Designing a minibinder against an archaeal PIN domain protein

The chemical problem at this site is a helical surface that mixes nonpolar and charged groups. Methionine, leucine and alanine lie among lysines, glutamates, an arginine and a histidine, so a binder has to cover the greasy parts while leaving nearby charges with either a partner or water. The target is a ribonuclease PIN domain-containing protein from a Candidatus Diapherotrites archaeon, and the sequence may represent only one of its domains. The binder is a helical minibinder of 93 residues.

Target sequence: MHYILDSAVFINASSFPFLSKNTYLMTSYCEAEVKEMTAKLRLEAAFHEGKLSITDPCPASIQVARSLILKHGDKRLSEADESVLALALEIVDRGDKVIVCTDDYSLQNLLKWRNIPFQGILQKGITKKRSFAKPPKTRQKK

Starting binder sequence: NEEELERIVEEAMKQVDELDESGLPEPPSRKILREYARDFSAEELKEQAKAVREIYKEEVKAGASKSTLKMLRYTVKVLKEERKKQKRKEARQ

Predicted complex (target, then binder):
């Protein structure tokens, strides 16, 4: 099973359950959104351990994704979200199964219109306020 | 067994000051880590080092390679160094 991970997998500092039987992909556009150091370190660890591959869609797939986004009329999809949709379409077009991991409602809506399976990221521990050491995040109230 | 894991992590953290850059994978460079640290207080840098320590613990539990574990220890080392610099700045009232 191919899983396309958006940047939130690493940004939210939650442990992601990588399984050796699955393939985990992230576009370089999503990788570029990972700016906070501990999130970068989690991504780097996953990459160096061979759990994650950085994979970009081809330009043609990006054009298809852009056309789909325009046809739906909207939105505020980032370049990273565009790349995720493009990679997902590319994988489906070659006959492989894919799941997109994202919490972005607008991206999920487009994936739904295209019958591409997706799952949320924050269903694990999100309301628990991170059993992770209390991060110095700005909105981490006290 | 959690107690043993914590002991292993604590021992590794005591030795970070002796690390050099040899054998690191492609990690954030010392320069990038210093740029990251520039806007943090000494207390915030202490909290960042604790966060990296928790990542180290998770990676030990996951059986991560020695090179991945060295990358994480080196990050703690650099954060400790930047915290010392920041503490000196803050002490100058």
């Amino acid at each position: 099973m191919h899983y396309i991970l958006d940047s939130a997998v690493f940004i939210n500092a939650s442990s992601f359950p990588f399984l050796s039987k699955n393939t985990y992909l992230m576009t370089s556009y999503c990788e570029a959104e990972v700016k906070e150091m501990t999130a970068k370190l989690r991504l780097e660890a996953a990459f160096h351990e061979g759990k994650l591959s950085i994979t970009d869609p081809c330009p043609a797939s990006i054009q298809v994704a852009r056309s789909l986004i325009l046809k739906h009329g909207d939105k505020r999809l980032s370049e990273a979200d565009e790349s995720v949709l493009a990679l997902a379409l590319e994988i489906v077009d070659r006959g492989d199964k894919v799941i997109v991991c994202t919490d972005d409602y607008s991206l999920q809506n487009l994936l739904k219109w295209r019958n591409i399976p997706f799952q949320g990221i924050l269903q694990k521990g999100i309301t628990k306020k991170r059993s992770f050491a209390k991060p110095p995040k700005t909105r981490q109230k006290k | 067994n959690e107690e043993e894991l914590e002991r292993i992590v604590e021992e590794a953290m005591k030795q970070v000051d002796e690390l050099d850059e040899s054998g690191l994978p492609e990690p954030p460079s010392r320069k990038i880590l210093r740029e990251y640290a520039r806007d943090f207080s000494a207390e915030e840098l202490k909290e960042q080092a604790k966060a990296v320590r928790e990542i180290y613990k998770e990676e030990v539990k996951a059986g991560a390679s020695k090179s991945t574990l060295k990358m994480l220890r080196y990050t703690v080392k650099v954060l400790k160094e930047e915290r010392k610099k920041q503490k000196r700045k803050e002490a100058r009232q």

The site centers on the target's helical stretch from M37 to E49, which faces helices 2, 3 and 4 of the binder and nearby loops. Each step makes one or more replacements in the best design so far and is compared with that design. All structures and effects on binding here are computed, reflecting how a model judges the interface, and none is measured.

Step 1. I55Q replaces an isoleucine in binder helix 3 that rests against the target's T38 and R42. The change is predicted to destabilize the complex severely, and it is dropped. The model cannot place the variant reliably, so its contacts are unknown. A polar amide is probably a poor cover for the threonine methyl group and the hydrocarbon stem of the arginine.

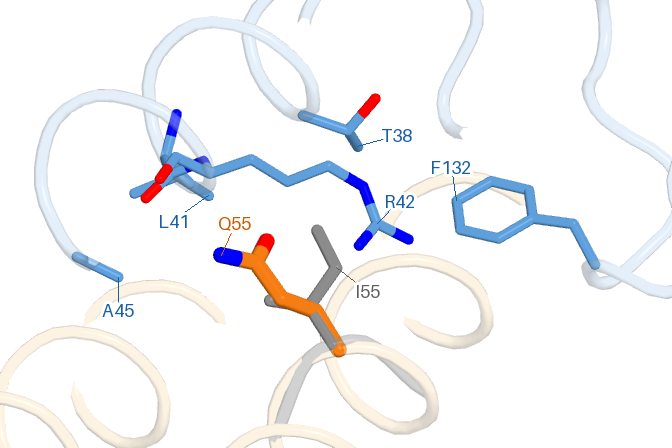
I55Q near target T38, L41 and R42, with the old side chain gray, the new one orange and target residues blue. Here and below, any dashes link polar atoms that lie close in one sampled model; only those that persist from model to model count as bonds in the text.

Step 2. A64L, T75D and L79R are made together. The binder's loop residue A64 touches target E49, while in helix 4 T75 meets target M37 and L41, and L79 meets M37. The calculation strongly disfavors the set, and no trustworthy binding mode emerges. Two new charges against a nonpolar patch are a plausible cause, though the three replacements cannot be separated.

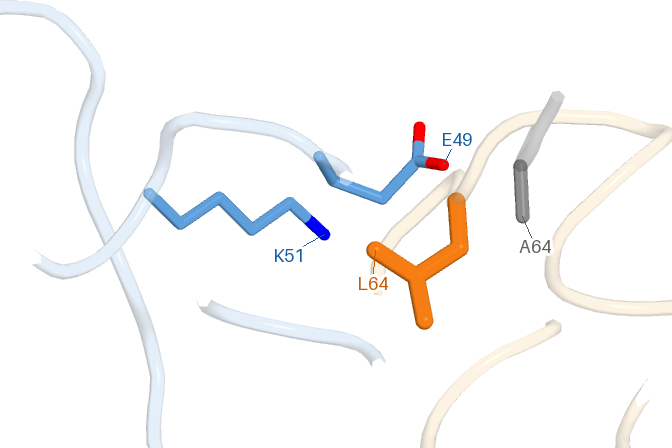
A64L beside target E49 and K51.

Step 3. Y36Q is paired with I55Q. Y36, in binder helix 2, hydrogen bonds to target E36 and lies against M37, and I55 covers target T38 and R42. The pair is predicted to destabilize the complex greatly, leaving its geometry uncertain. Since I55Q does comparable harm alone, this says little about losing the tyrosine.

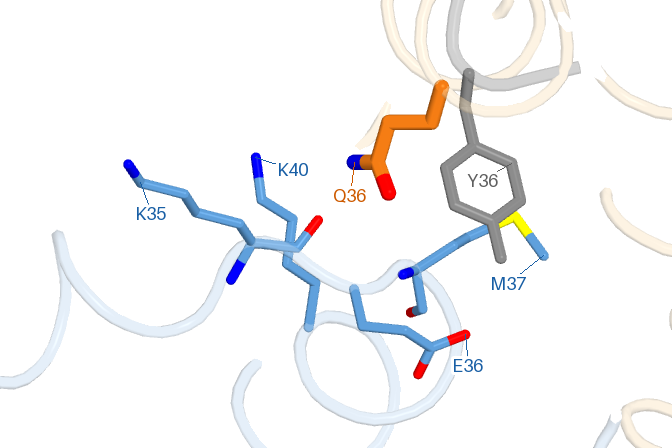
Y36Q near target E36, M37 and K40.

Step 4. V52N changes a helix 3 valine that sits on target L41, and A64Q changes the loop alanine next to target E49. This variant is heavily disfavored by the calculation and has no dependable placement. Asparagine may be costly to bury against leucine, and it also suits helices poorly, but A64Q could share the blame.

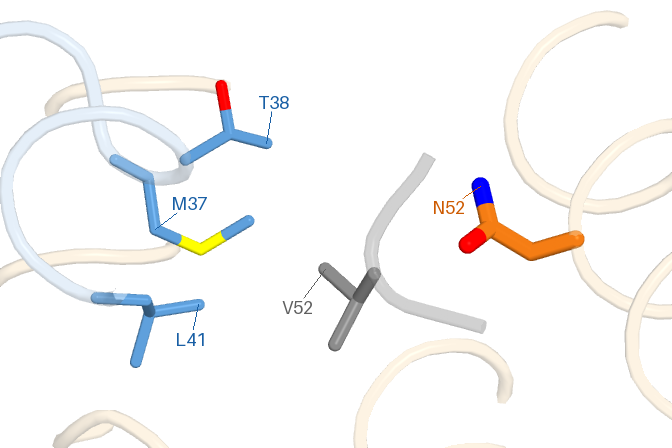
V52N facing target M37, T38 and L41.

Step 5. P28E, Q48Y and T68Q alter three parts of the binder. Loop residue P28 grazes target L41, Q48 in helix 3 brushes target E36, M37 and T38, and T68 in helix 4 contacts target A45 and E49, hydrogen bonding to the latter. The predicted result is a large destabilization, with no clear arrangement of the two chains. Losing the threonine hydroxyl, bringing a charge near L41 or crowding the interface with tyrosine could each contribute.

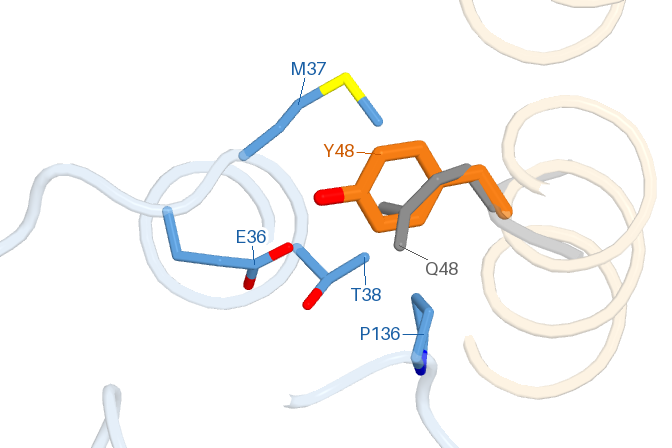
Q48Y near target E36, M37 and T38.

Step 6. I55Q is combined with L79A, replacing the helix 3 residue over target T38 and R42 and a helix 4 leucine against target M37. The calculation disfavors this by a wide margin and cannot settle how the variant binds. Alanine offers M37 less surface, but I55Q is enough to account for the result.

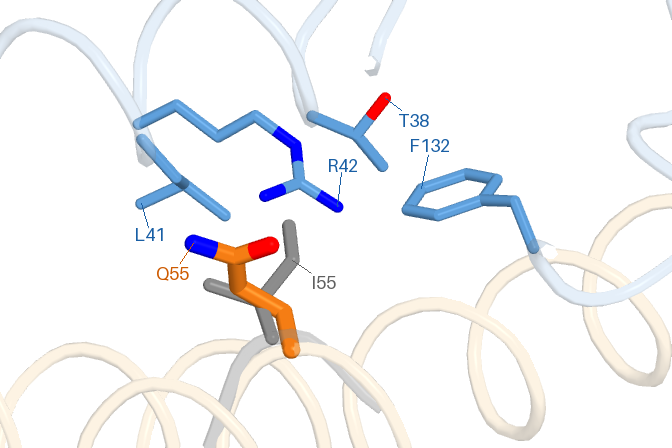
I55Q among target T38, L41, R42 and F132.

Step 7. E58A, G63S and S65R affect the end of binder helix 3 and the following loop. E58 forms a salt bridge with target R42, G63 has no consistent contact, and S65 hydrogen bonds to target E49 through both backbone and side chain. Together they are predicted to destabilize the complex sharply, and the binder's position becomes unreliable. Removing polar partners for both R42 and E49 may be responsible, although a changed loop shape is also possible.

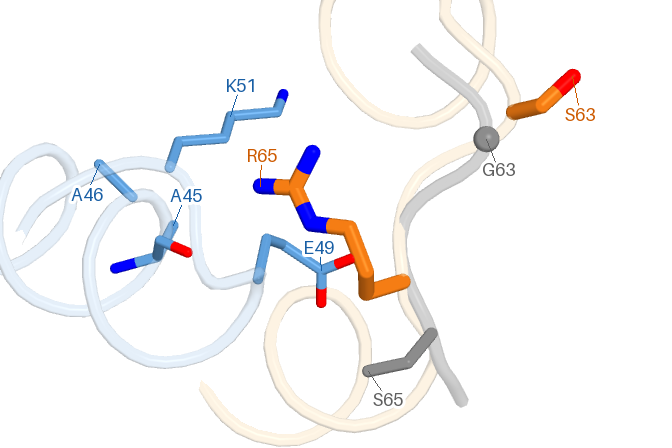
S65R and G63S near target A45, E49 and K51.

Step 8. E58K reverses the charge of the helix 3 residue that pairs with target R42. It is strongly disfavored by the calculation, and no credible binding mode remains. This single replacement points to a need for negative charge here, since lysine cannot form the salt bridge and would be expected to repel the arginine.

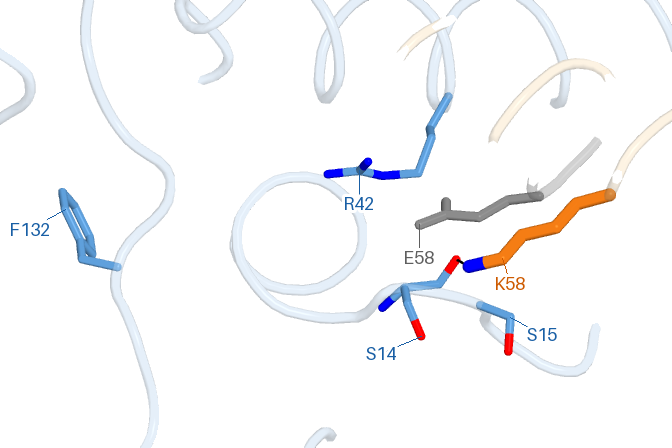
E58K near target S14, R42 and F132.

Step 9. I55Q is joined by S65K, changing the binder's contact with target T38 and R42 and the loop serine bonded to target E49. The pair is predicted to destabilize the complex, though less drastically than I55Q alone. Lysine might recover some attraction to E49, but the placement is too uncertain for contacts to explain the difference.

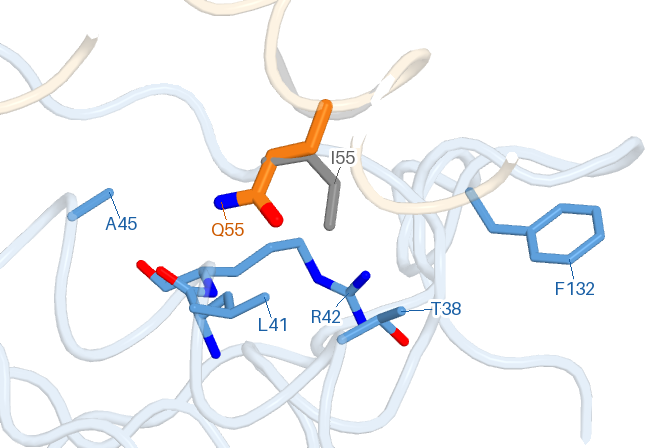
I55Q near target T38, R42 and A45.

Step 10. E47Q and I55K both fall in binder helix 3, where E47 has no regular target contact and I55 lies on target T38 and R42. The calculation finds the variant far less favorable and gives it no reliable position. Lysine is the likelier culprit, as it brings positive charge toward R42, but it is not tested alone. All replacements up to here are discarded.

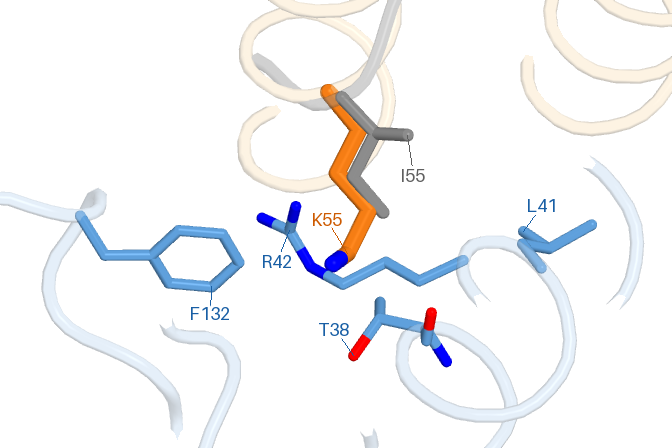
I55K near target T38, L41 and R42.

Step 11. I32A shortens a residue in binder helix 2 that makes no lasting contact with the target. The replacement is predicted to stabilize the complex, and it enters the best design so far. A32 makes no lasting contact either, so the interface does not explain the gain. Alanine's preference for helices, or altered packing within the binder, may help indirectly.

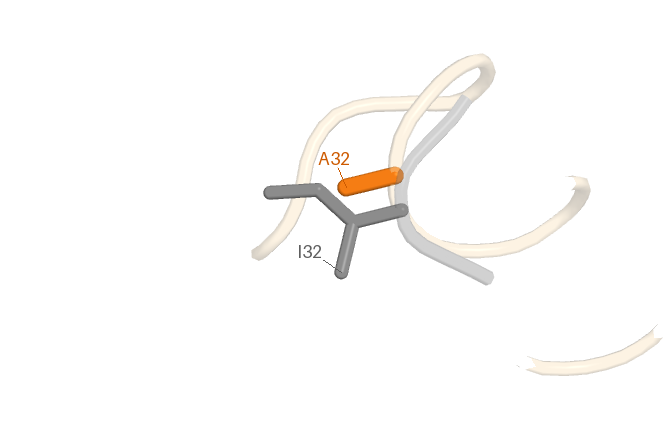
I32A, with no target residue close enough to be drawn.

Step 12. L72Y puts an aromatic ring in place of a helix 4 leucine that meets target L41. The calculation disfavors it, and the leucine stays. Y72 lies against target A45 instead, while binder E59 loses its contact with A45 and binder A64 its contact with E49. The ring is probably too large for the leucine's space and displaces its neighbors.

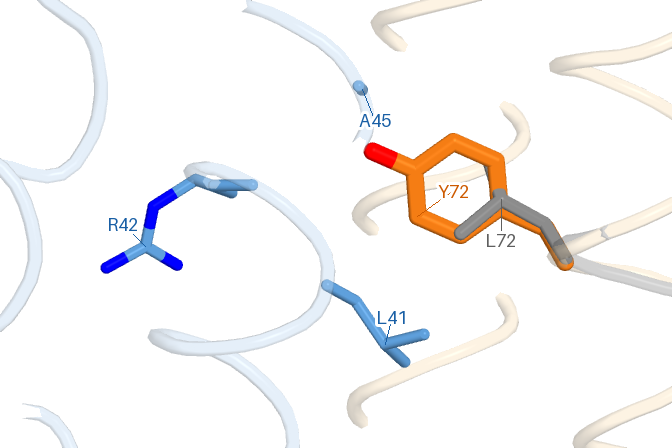
L72Y near target L41, R42 and A45.

Step 13. P25S, L33M and Q48N are introduced together. The binder's loop residue P25 rests on target H48, L33 in helix 2 contacts target M37, and Q48 in helix 3 skims target E36, M37 and T38. The combination is predicted to destabilize the complex and is set aside. S25 has no persistent contact, M33 only grazes M37, and N48 just reaches target F132. Looser packing at several points likely adds up, with no single replacement identifiable as the cause.

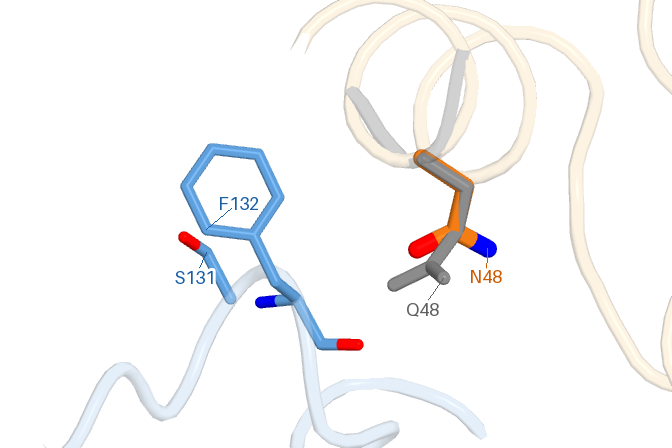
Q48N near target S131 and F132.

Step 14. Y36F removes a hydroxyl in binder helix 2, and E58D shortens an acid in helix 3. In the best design so far, Y36 lies against target M37 and hydrogen bonds to its backbone, while E58 pairs with target R42. Predicted stability is essentially unchanged, and the pair is not adopted. F36 still covers M37, and D58 keeps the salt bridge. Unless the two effects cancel, the ring and the charge seem to matter more than the hydroxyl or the acid's length.

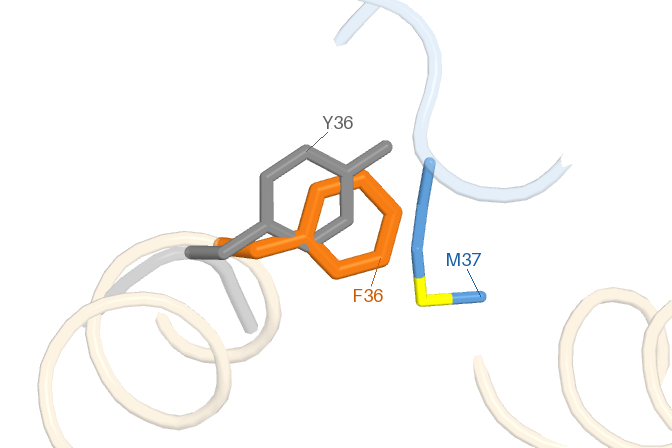
Y36F beside target M37.

Step 15. L33I changes the helix 2 leucine on target M37, and I55V changes the helix 3 isoleucine on target T38 and R42. The pair is favored by the calculation, and both replacements are carried forward. I33 and V55 touch the same target residues as their predecessors. A subtly better fit of these branched nonpolar side chains is plausible, but the contacts do not show which one helps.

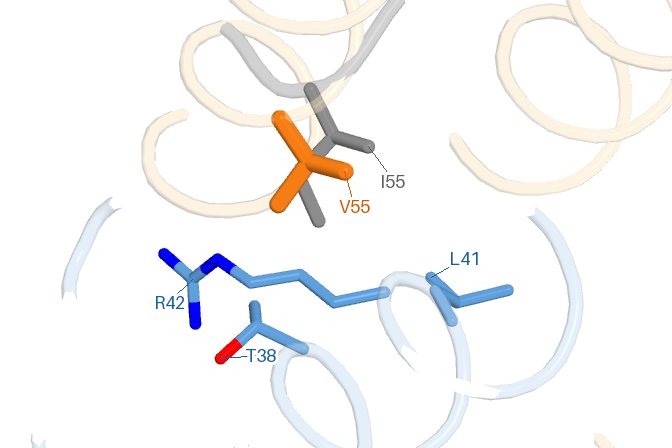
I55V against target T38, L41 and R42.

Step 16. P28F, E59Q and T75V are made at once. In the best design so far, loop residue P28 and helix 4 residue T75 both contact target L41, and E59 in helix 3 contacts target A45. The set is predicted to stabilize the complex, and all three are kept. The binder shifts, with F28 spreading over target K40, L41 and E44, V75 reaching both M37 and L41, and Q59 staying on A45. Binder S67 also gains a contact with target H48. Broader nonpolar coverage and one less negative charge near the target's glutamates may both help, so the credit belongs to the set.

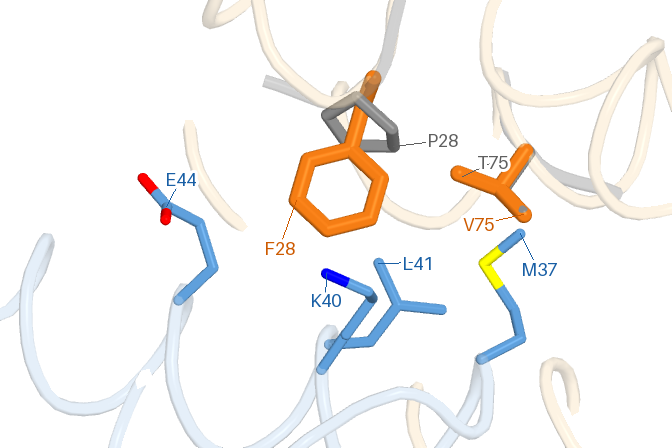
P28F and T75V near target M37, K40, L41 and E44.

Step 17. E35D shortens a glutamate in binder helix 2 that has no regular contact with the target. The calculation is indifferent to it, and E35 is retained. D35 also stays clear of the target and carries the same charge, which probably explains the lack of effect.

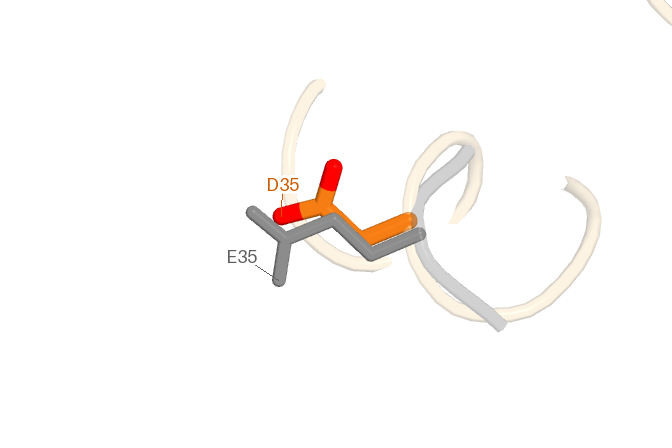
E35D, with no target residue near enough to appear.

Step 18. V55A trims the helix 3 valine that covers target T38 and R42. This is predicted to destabilize the complex, so the valine remains. A55 loses T38 and only brushes R42. Alanine seems too small to fill the space, which suggests that this position needs some bulk as well as nonpolar character.

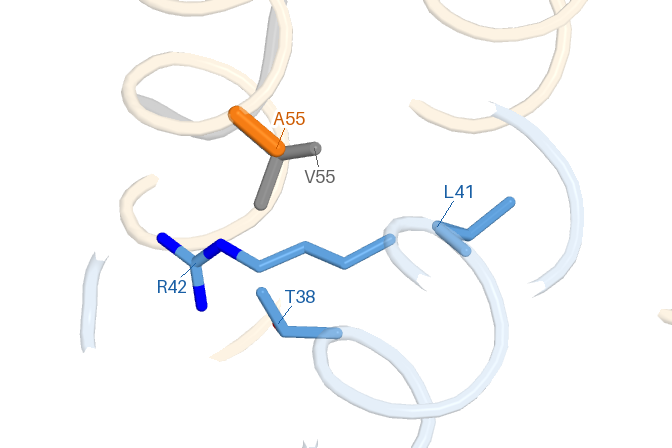
V55A facing target T38, L41 and R42.

Step 19. F40E puts a charge in place of a binder loop phenylalanine with no consistent target contact. The calculation rates it about level with the best design so far, and it is not taken up. E40 has no consistent contact either. The binder shifts, and its F28, S67 and M71 lose contact with target K40, H48 and L41 respectively, so those particular contacts may be individually dispensable.

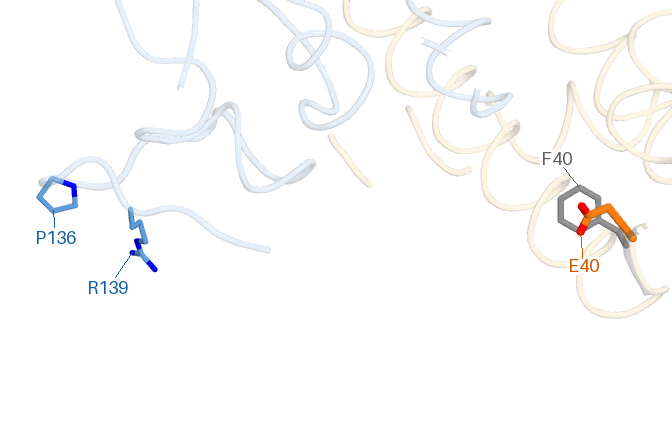
F40E near target P136 and R139.

The best design overall comes from step 16 and carries P28F, I32A, L33I, I55V, E59Q and T75V. It is strongly favored over the starting binder by the calculation, and its interface is modelled with confidence.

Final binder sequence: NEEELERIVEEAMKQVDELDESGLPEPFSRKAIREYARDFSAEELKEQAKAVREVYKEQVKAGASKSTLKMLRYVVKVLKEERKKQKRKEARQ

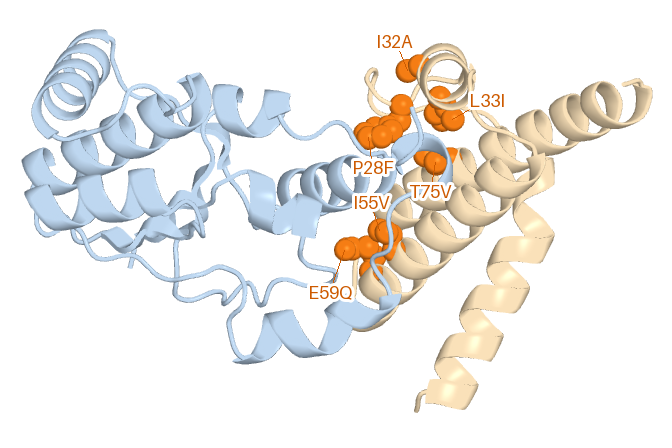
The whole final complex, with the target pale blue, the binder pale orange and side chains that differ from the start as orange spheres.

On this target, the predictions favor a close nonpolar cover over M37 and L41. Binder I33 and Y36 meet M37, binder F28, M71 and L72 meet L41, and V52 and V75 span both. F28 also extends across target K40 and E44. Position 36 appears to accept either tyrosine or phenylalanine, whereas position 72 prefers leucine to tyrosine. Over target T38 and R42, position 55 does best with a medium-sized, branched nonpolar side chain such as valine or isoleucine.

Around that core, the predictions favor an acid at binder position 58 to pair with target R42. The final model also has small hydroxyl side chains at the other end of the site, where S65 and T68 hydrogen bond to target E49 and S67 to target H48, with Q59 and T68 resting on target A45. The value of these is not tested singly. The clearest things to avoid are positive charge at 58, glutamine or alanine at 55, and tyrosine at 72. Combined replacements also caution against lysine at 55 and against placing charges or amides on the M37 and L41 patch.